The surface that this nanobody covers on its target, an mRNA interferase from Bacillales, is made mostly of strands and loops, with hydrophobic side chains lying among charged ones. All structures and outcomes here are computed rather than measured, with binding predicted from how a model scores the interface.

Target sequence: MKRGDVYLADLSPVKGSEQGGKRPVVIIQNNTGNKYSPTVIVAAITGKINKAKIPTHVEIDADTYHLDMDSVILLEQIRTIDKKRLLERLTNLSEEKMKEVDNALAISVDLHPLT

Starting nanobody: QVQLQESGGGLVQAGGSLRLSCAASGGSGPILNMAWFRQAPGKAREFAAGINLSGSIIDYEDSVKGRFTISRDNAKNTMYLQMNSLKPEDTAVYYCAADDRIFVGPVINWGKLDYWGKGTQVTVSS

Predicted complex (target, then binder):
């Protein structure tokens, strides 16, 4: 697996009934971690319901990525999960899209760009 | 273009079994989601069972749970429906449906699949 890959993941909670379940996620962990760690850092993907722009959201076009609907990557909803939760590799994001992900992630965790 | 070919339909006595097959061909990428729908005479077409590429998601309509088993062989690009304990109410044309799109929601919308087969008749006599 590589950074920028999109997987179906089982996010079901060990406890409670919140929005666990099987959803697309994007791998945002560095590739050294992707190779050697038993865990992986992911950001959730969900369908786009409205057009409000949020700086931690990255839009992904349905036609471009062969999705059933226009969607968003939620960089404010990141998780570390065990790799066993990854069920199926679905696609991968372009380098251009991953630059948008990088920027949104930096905003989400309050990292300042170096100038 | 994705093309779907159903087979294995026929006449069977109540309590009997049939195995349906759906072979997919064509298209430029993998077929991700596949499902069986059925349409009884004079009724709307309804979902029966669905399966994703890895088999990690399998859904059944309530009236077929425990009697029908959906599976797929990705090396042959073929989906199966093992139908056991058949009832006269199972009499219908059974359609294979498939899609090569990624479904983003937490629940696959089996009604939005793009590609459909011509159907195979299943008749269950009492």

Residues are numbered sequentially along each chain, not by an antibody scheme. Of the nanobody's three binding loops, CDR2 initially meets the target's Leu8, Lys22, Leu87 and Glu88, while CDR3 lies along the target's His66 to Asp68 loop and nearby strands.

What happens with S56Q in CDR2 and R101Y, F103W and G105F in CDR3? The result is a large predicted loss. The binder's Ser56 originally hydrogen-bonds through its backbone to target Lys22, which Gly105 grazes, while Arg101 and Phe103 rest against the target's His66 to Asp68 loop. The mutant cannot be placed reliably on the target. Added bulk may crowd the interface, but no single replacement can be blamed.

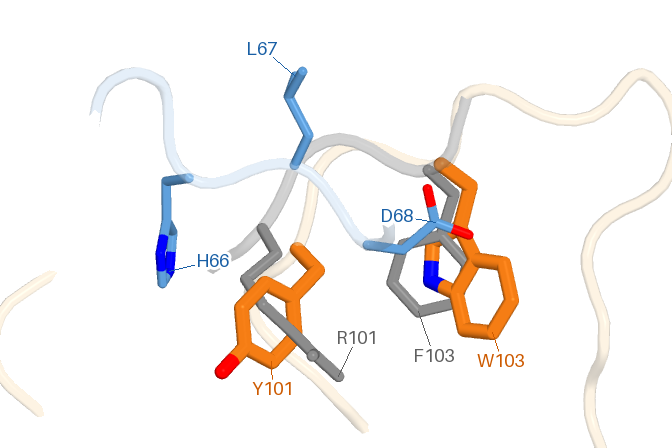
R101Y and F103W by target His66, Leu67 and Asp68, with old side chains gray, new ones orange and target residues blue. Throughout, dashed lines are the polar contacts of just the one model drawn; the discussion ignores those that don't recur across predictions.

How does the starting design respond to N52D and I57P, both in CDR2? This mutant is far inferior by the score. The binder's Asn52 hydrogen bond to target Glu88 disappears, as does Ile57's packing against target Leu8 and Lys22. Binder Ser54 also lets go of Glu88 and bonds to Lys22 instead. Aspartate may be repelled by the glutamate, and proline may distort the loop.

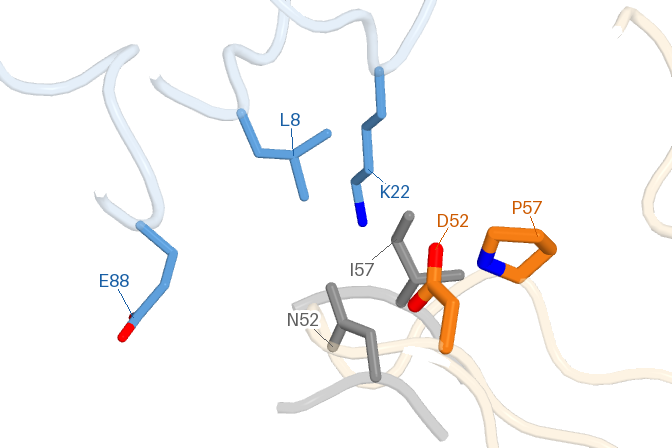
N52D and I57P with target Leu8, Lys22 and Glu88.

What if CDR1 receives two arginines, G29R and L32R? The pair is predicted to improve binding and is carried forward. Neither original residue has a steady target contact. Now binder Arg29 packs against target His66 and hydrogen-bonds to it, while Arg32 forms a salt bridge with target Glu88 and a hydrogen bond to the backbone of target Leu90. These long side chains plausibly bring CDR1 within reach, outweighing two hydrogen bonds that CDR2 loses to Glu88, though their separate contributions are unknown.

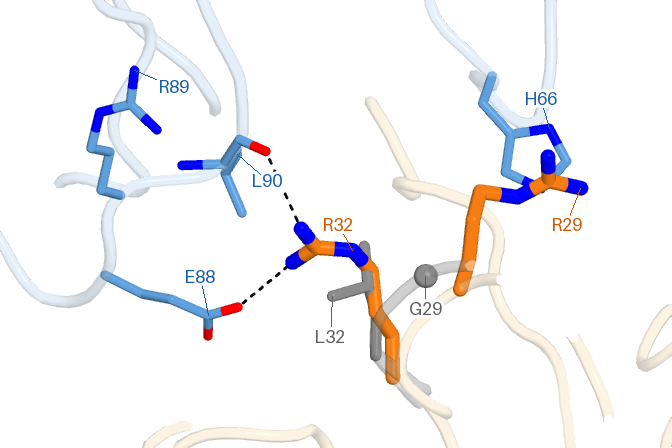
L32R and G29R with target His66, Glu88, Arg89 and Leu90.

On this new background, what do D100I and F103D do in CDR3? They are predicted to impair binding severely. Binder Asp100 holds target His66 through hydrogen bonds and packing, whereas isoleucine makes no lasting contact. Binder Phe103 lies against target Asp68, so an aspartate there brings two negative charges together. Either the lost bonds or the repulsion could account for the outcome.

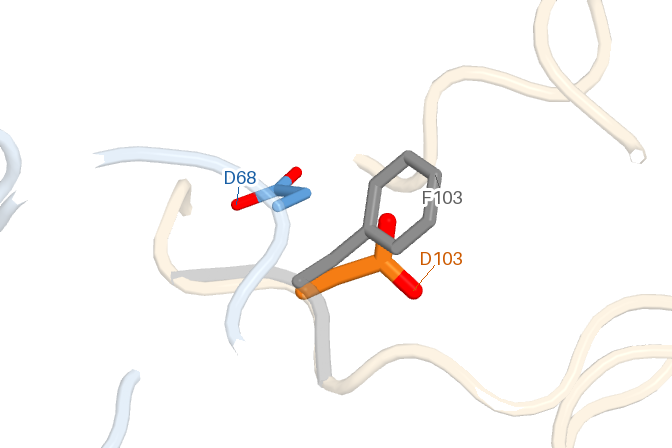
F103D beside target Asp68.

What about G105S alone, in CDR3? Predicted binding is essentially unchanged, and glycine stays. The glycine only brushes target Lys22, while serine makes a hydrogen bond to target Asp68. Meanwhile binder Arg101 stops packing against that aspartate, so the changes may cancel out.

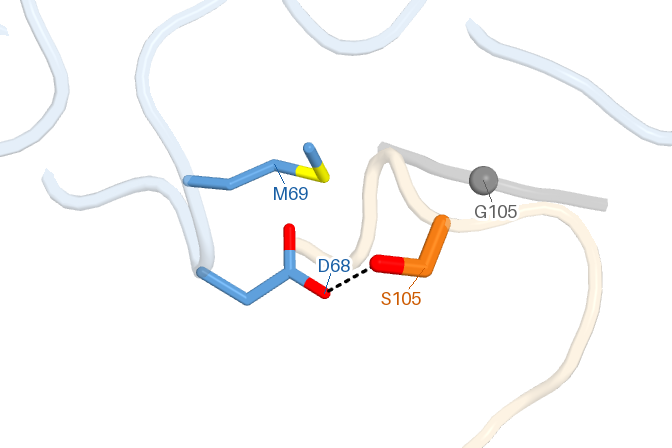
G105S with target Asp68 and Met69.

How does the design fare with I57W in CDR2 and I102W, F103Y and P106W in CDR3? It is far inferior by the score. Binder Ile57 and Pro106 touch the target only lightly beforehand, and Phe103 rests on target Asp68. Binder Ile102 is more deeply involved, pairing its backbone with that of target His66 and Asp68 and fitting against target Leu67, Leu90 and Thr91. Tryptophan may be too large there, but with four replacements and no dependable bound arrangement, the cause stays open.

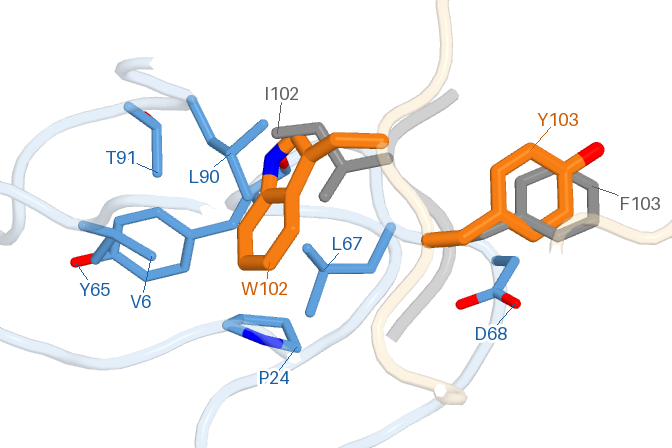
I102W and F103Y among target residues including Tyr65, Leu67, Asp68, Leu90 and Thr91.

What does I57R do by itself in CDR2? The mutant is about level by the score and is set aside. Isoleucine skims target Leu8 and Lys22, and arginine packs more fully against Leu8, presumably using the hydrocarbon part of its side chain. Elsewhere, binder Arg32 gains packing against target Leu90, but binder Asp100 loses a backbone hydrogen bond to target His66, perhaps an even trade.

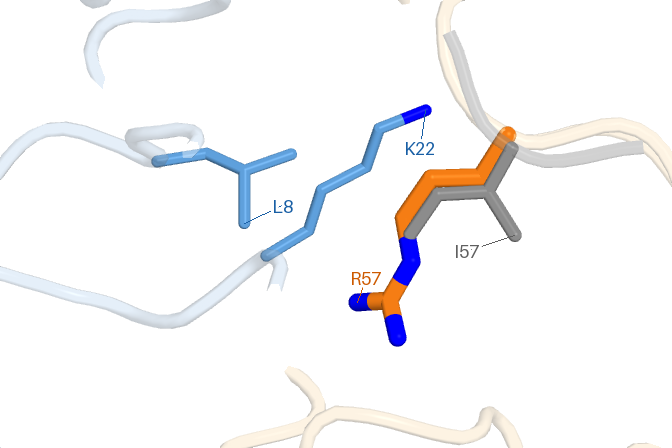
I57R with target Leu8 and Lys22.

What follows from the neighbouring CDR2 replacements L53K and S54A? Together they give a predicted loss. Both original residues pack against target Glu88, and the serine also hydrogen-bonds to it. Alanine keeps the packing but has no hydroxyl for the bond, and lysine, despite its complementary charge, hardly reaches the glutamate. A looser hold on Glu88 is the likely cost.

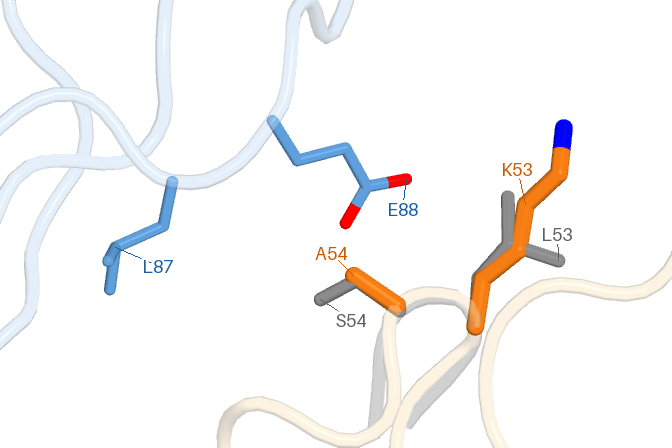
S54A and L53K with target Leu87 and Glu88.

What if I57R comes with S28T in CDR1 and P106S and V107T in CDR3? This mutant is superior by the score and becomes the best design so far. Binder Arg57 now packs against target Leu8 and Lys22 and hydrogen-bonds to the Lys22 backbone, and binder Asn52 regains its bond to target Glu88. Binder positions 28 and 107 have no stable contact before or after, and 106 remains marginal. Since I57R alone is neutral, at least one companion seems to matter, perhaps by adjusting loop shape.

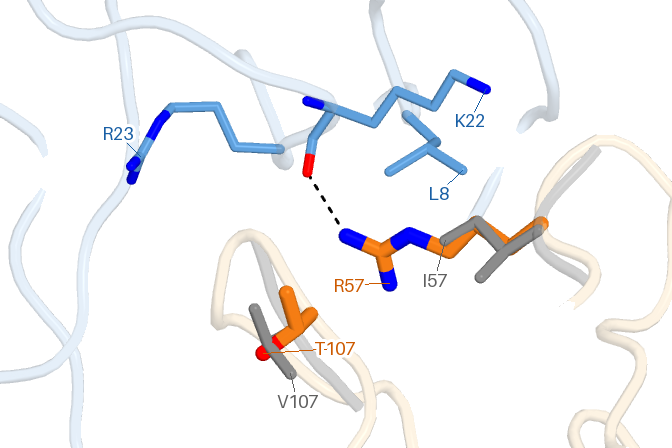
I57R and V107T with target Leu8, Lys22 and Arg23.

How do S54D in CDR2 and R101A, V104I and G105D in CDR3 affect this design? They bring a large predicted loss. Beforehand, binder Ser54 bonds to target Glu88, Arg101 lies along the target's His66 to Asp68 loop, and Val104 nestles among target Pro24, Ile45, Thr46, Leu67 and Ser71. The mutant's placement is too uncertain to give new contacts. Extra negative charge near the target's acids, lost arginine packing and crowding at 104 are all possible causes.

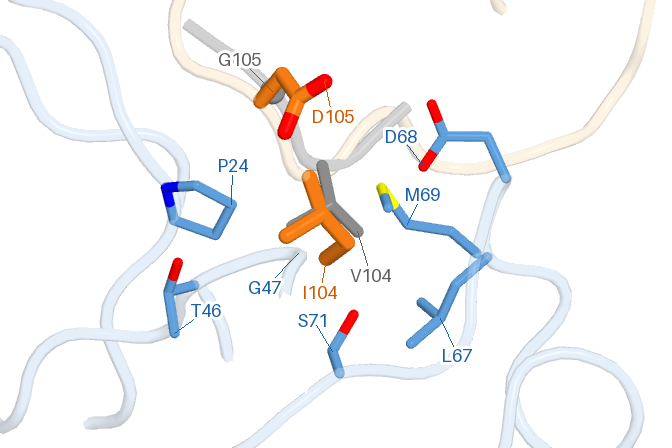
V104I and G105D with target residues including Pro24, Thr46, Leu67, Asp68 and Ser71.

And D100H with V104K, both in CDR3? These are predicted to impair binding greatly. One replaces the aspartate that bonds to target His66, and the other puts a long, charged side chain where valine fills a largely hydrophobic hollow. Burying lysine is usually costly, but that reading is an inference, since no trustworthy complex emerges and the replacements come together.

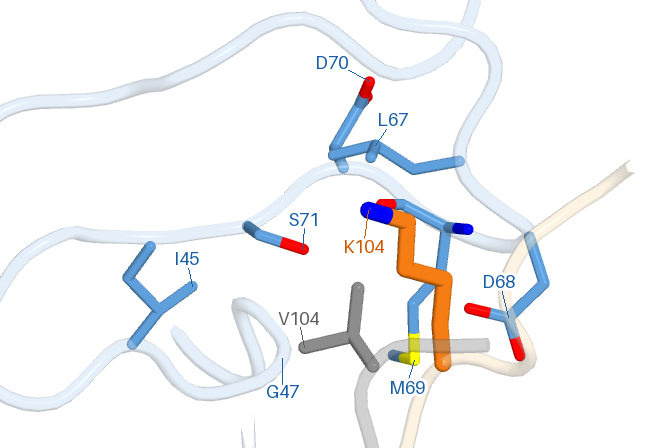
V104K, laid onto the earlier design's pose, with target residues including Ile45, Leu67, Asp68 and Ser71.

What happens when S54N exchanges one polar CDR2 residue for another? The mutant is inferior by the score. Serine bonds to target Glu88 through both its backbone and its side chain. Asparagine still packs there but bonds to the backbone of target Leu87 instead, suggesting that the shorter serine has the better geometry for the glutamate.

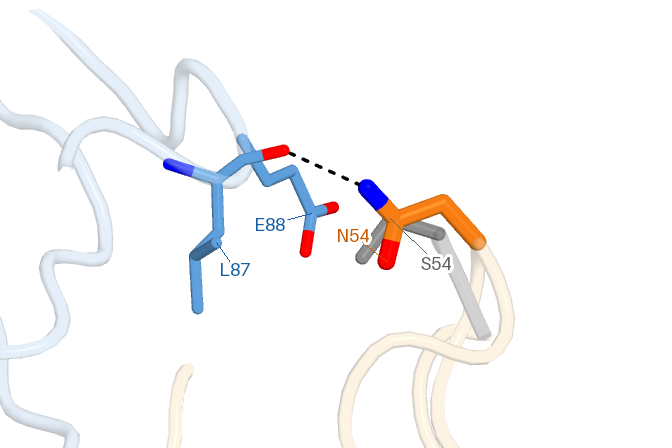
S54N with target Leu87 and Glu88.

What comes of N52K and S54Y in CDR2, combined with I102N and F103Y in CDR3? The predicted loss is large. The binder gives up two side chains that bond to target Glu88, and a polar one replaces the isoleucine lying against target Leu67 and Leu90. The ring beside target Asp68 also gains a hydroxyl. Both loops may be disturbed, though the model finds no convincing fit from which to tell.

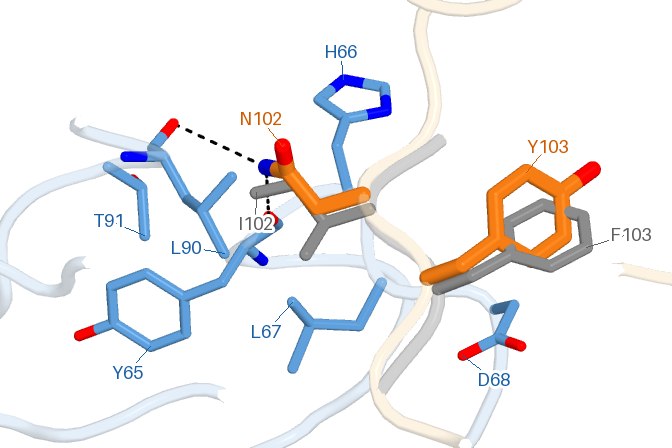
I102N and F103Y with target Tyr65, His66, Leu67, Asp68, Leu90 and Thr91.

What is the effect of N33L in CDR1? It gives a predicted gain and is kept. Neither asparagine nor leucine makes steady contact with the target, and binder Arg57 even loses its hydrogen bond to the backbone of target Lys22. The contacts do not explain this result.

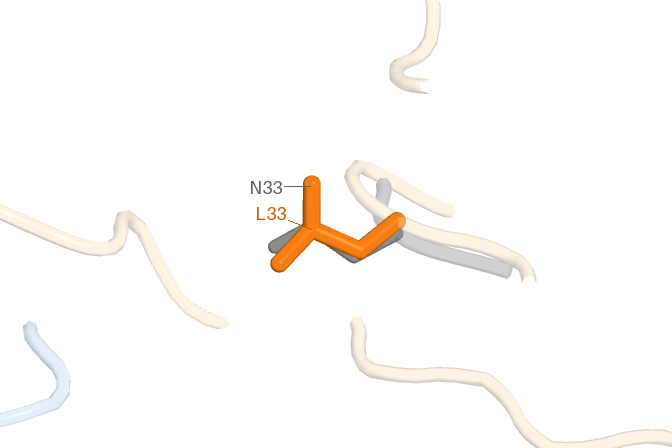
N33L, with no target residue near enough to be drawn.

What is the effect of N52T in CDR2? This single replacement is predicted to impair binding sharply, so asparagine stays. Threonine fails to keep the hydrogen bond to target Glu88. Binder Ser54 also loses its backbone bond to that glutamate, and Arg57 comes away from target Leu8. The earlier CDR1 arginine mutant does well without either bond, so the cost may reflect a wider shift of CDR2 around the branched threonine.

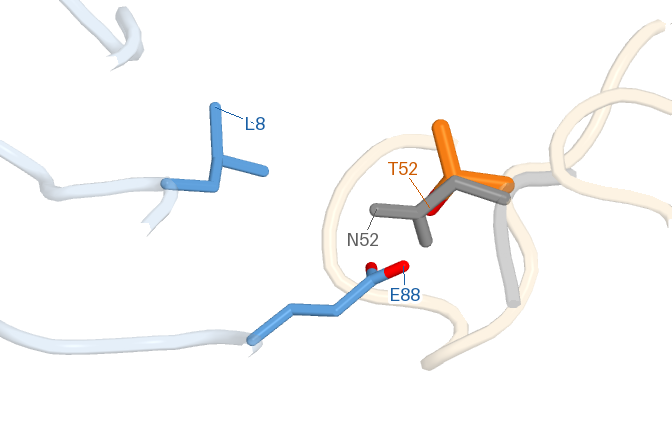
N52T with target Leu8 and Glu88.

The best design overall carries S28T, G29R, L32R, N33L, I57R, P106S and V107T. It is far superior to the start by the score, and its interface is predicted with confidence.

Final sequence: QVQLQESGGGLVQAGGSLRLSCAASGGTRPIRLMAWFRQAPGKAREFAAGINLSGSRIDYEDSVKGRFTISRDNAKNTMYLQMNSLKPEDTAVYYCAADDRIFVGSTINWGKLDYWGKGTQVTVSS

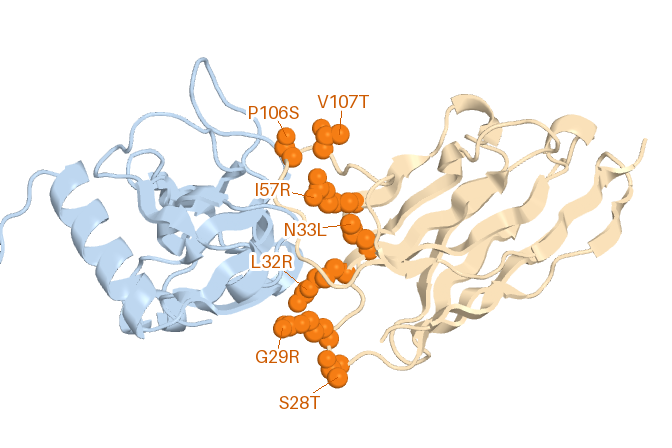
The whole final complex, with the target pale blue, the binder pale orange and side chains that differ from the start as orange spheres.

The predictions favor a binder that surrounds target Glu88 with hydrogen-bond donors and a positive charge: Arg32, Asn52 and Ser54, with Leu53 packing alongside. Even modest polar replacements at 52 or 54 are predicted losses. Nearby, binder Ser56 and Arg57 cover target Leu8, Lys22 and Leu87.

Along the target's His66 to Asp68 loop, they favor binder Arg29 and Asp100 at the histidine, with Arg101 and Phe103 supplying packing. The binder's compact, hydrophobic Ile102 and Val104 bond to this loop through their backbones while resting against the adjoining strands. Leucine is also preferred to asparagine at binder position 33, without a steady contact of its own.

The things to avoid appear to be new acidic residues near target Asp68 or Glu88, polar or charged side chains at binder positions 102 and 104, and added aromatic bulk in CDR3, although each of these warnings rests on mutants with more than one replacement.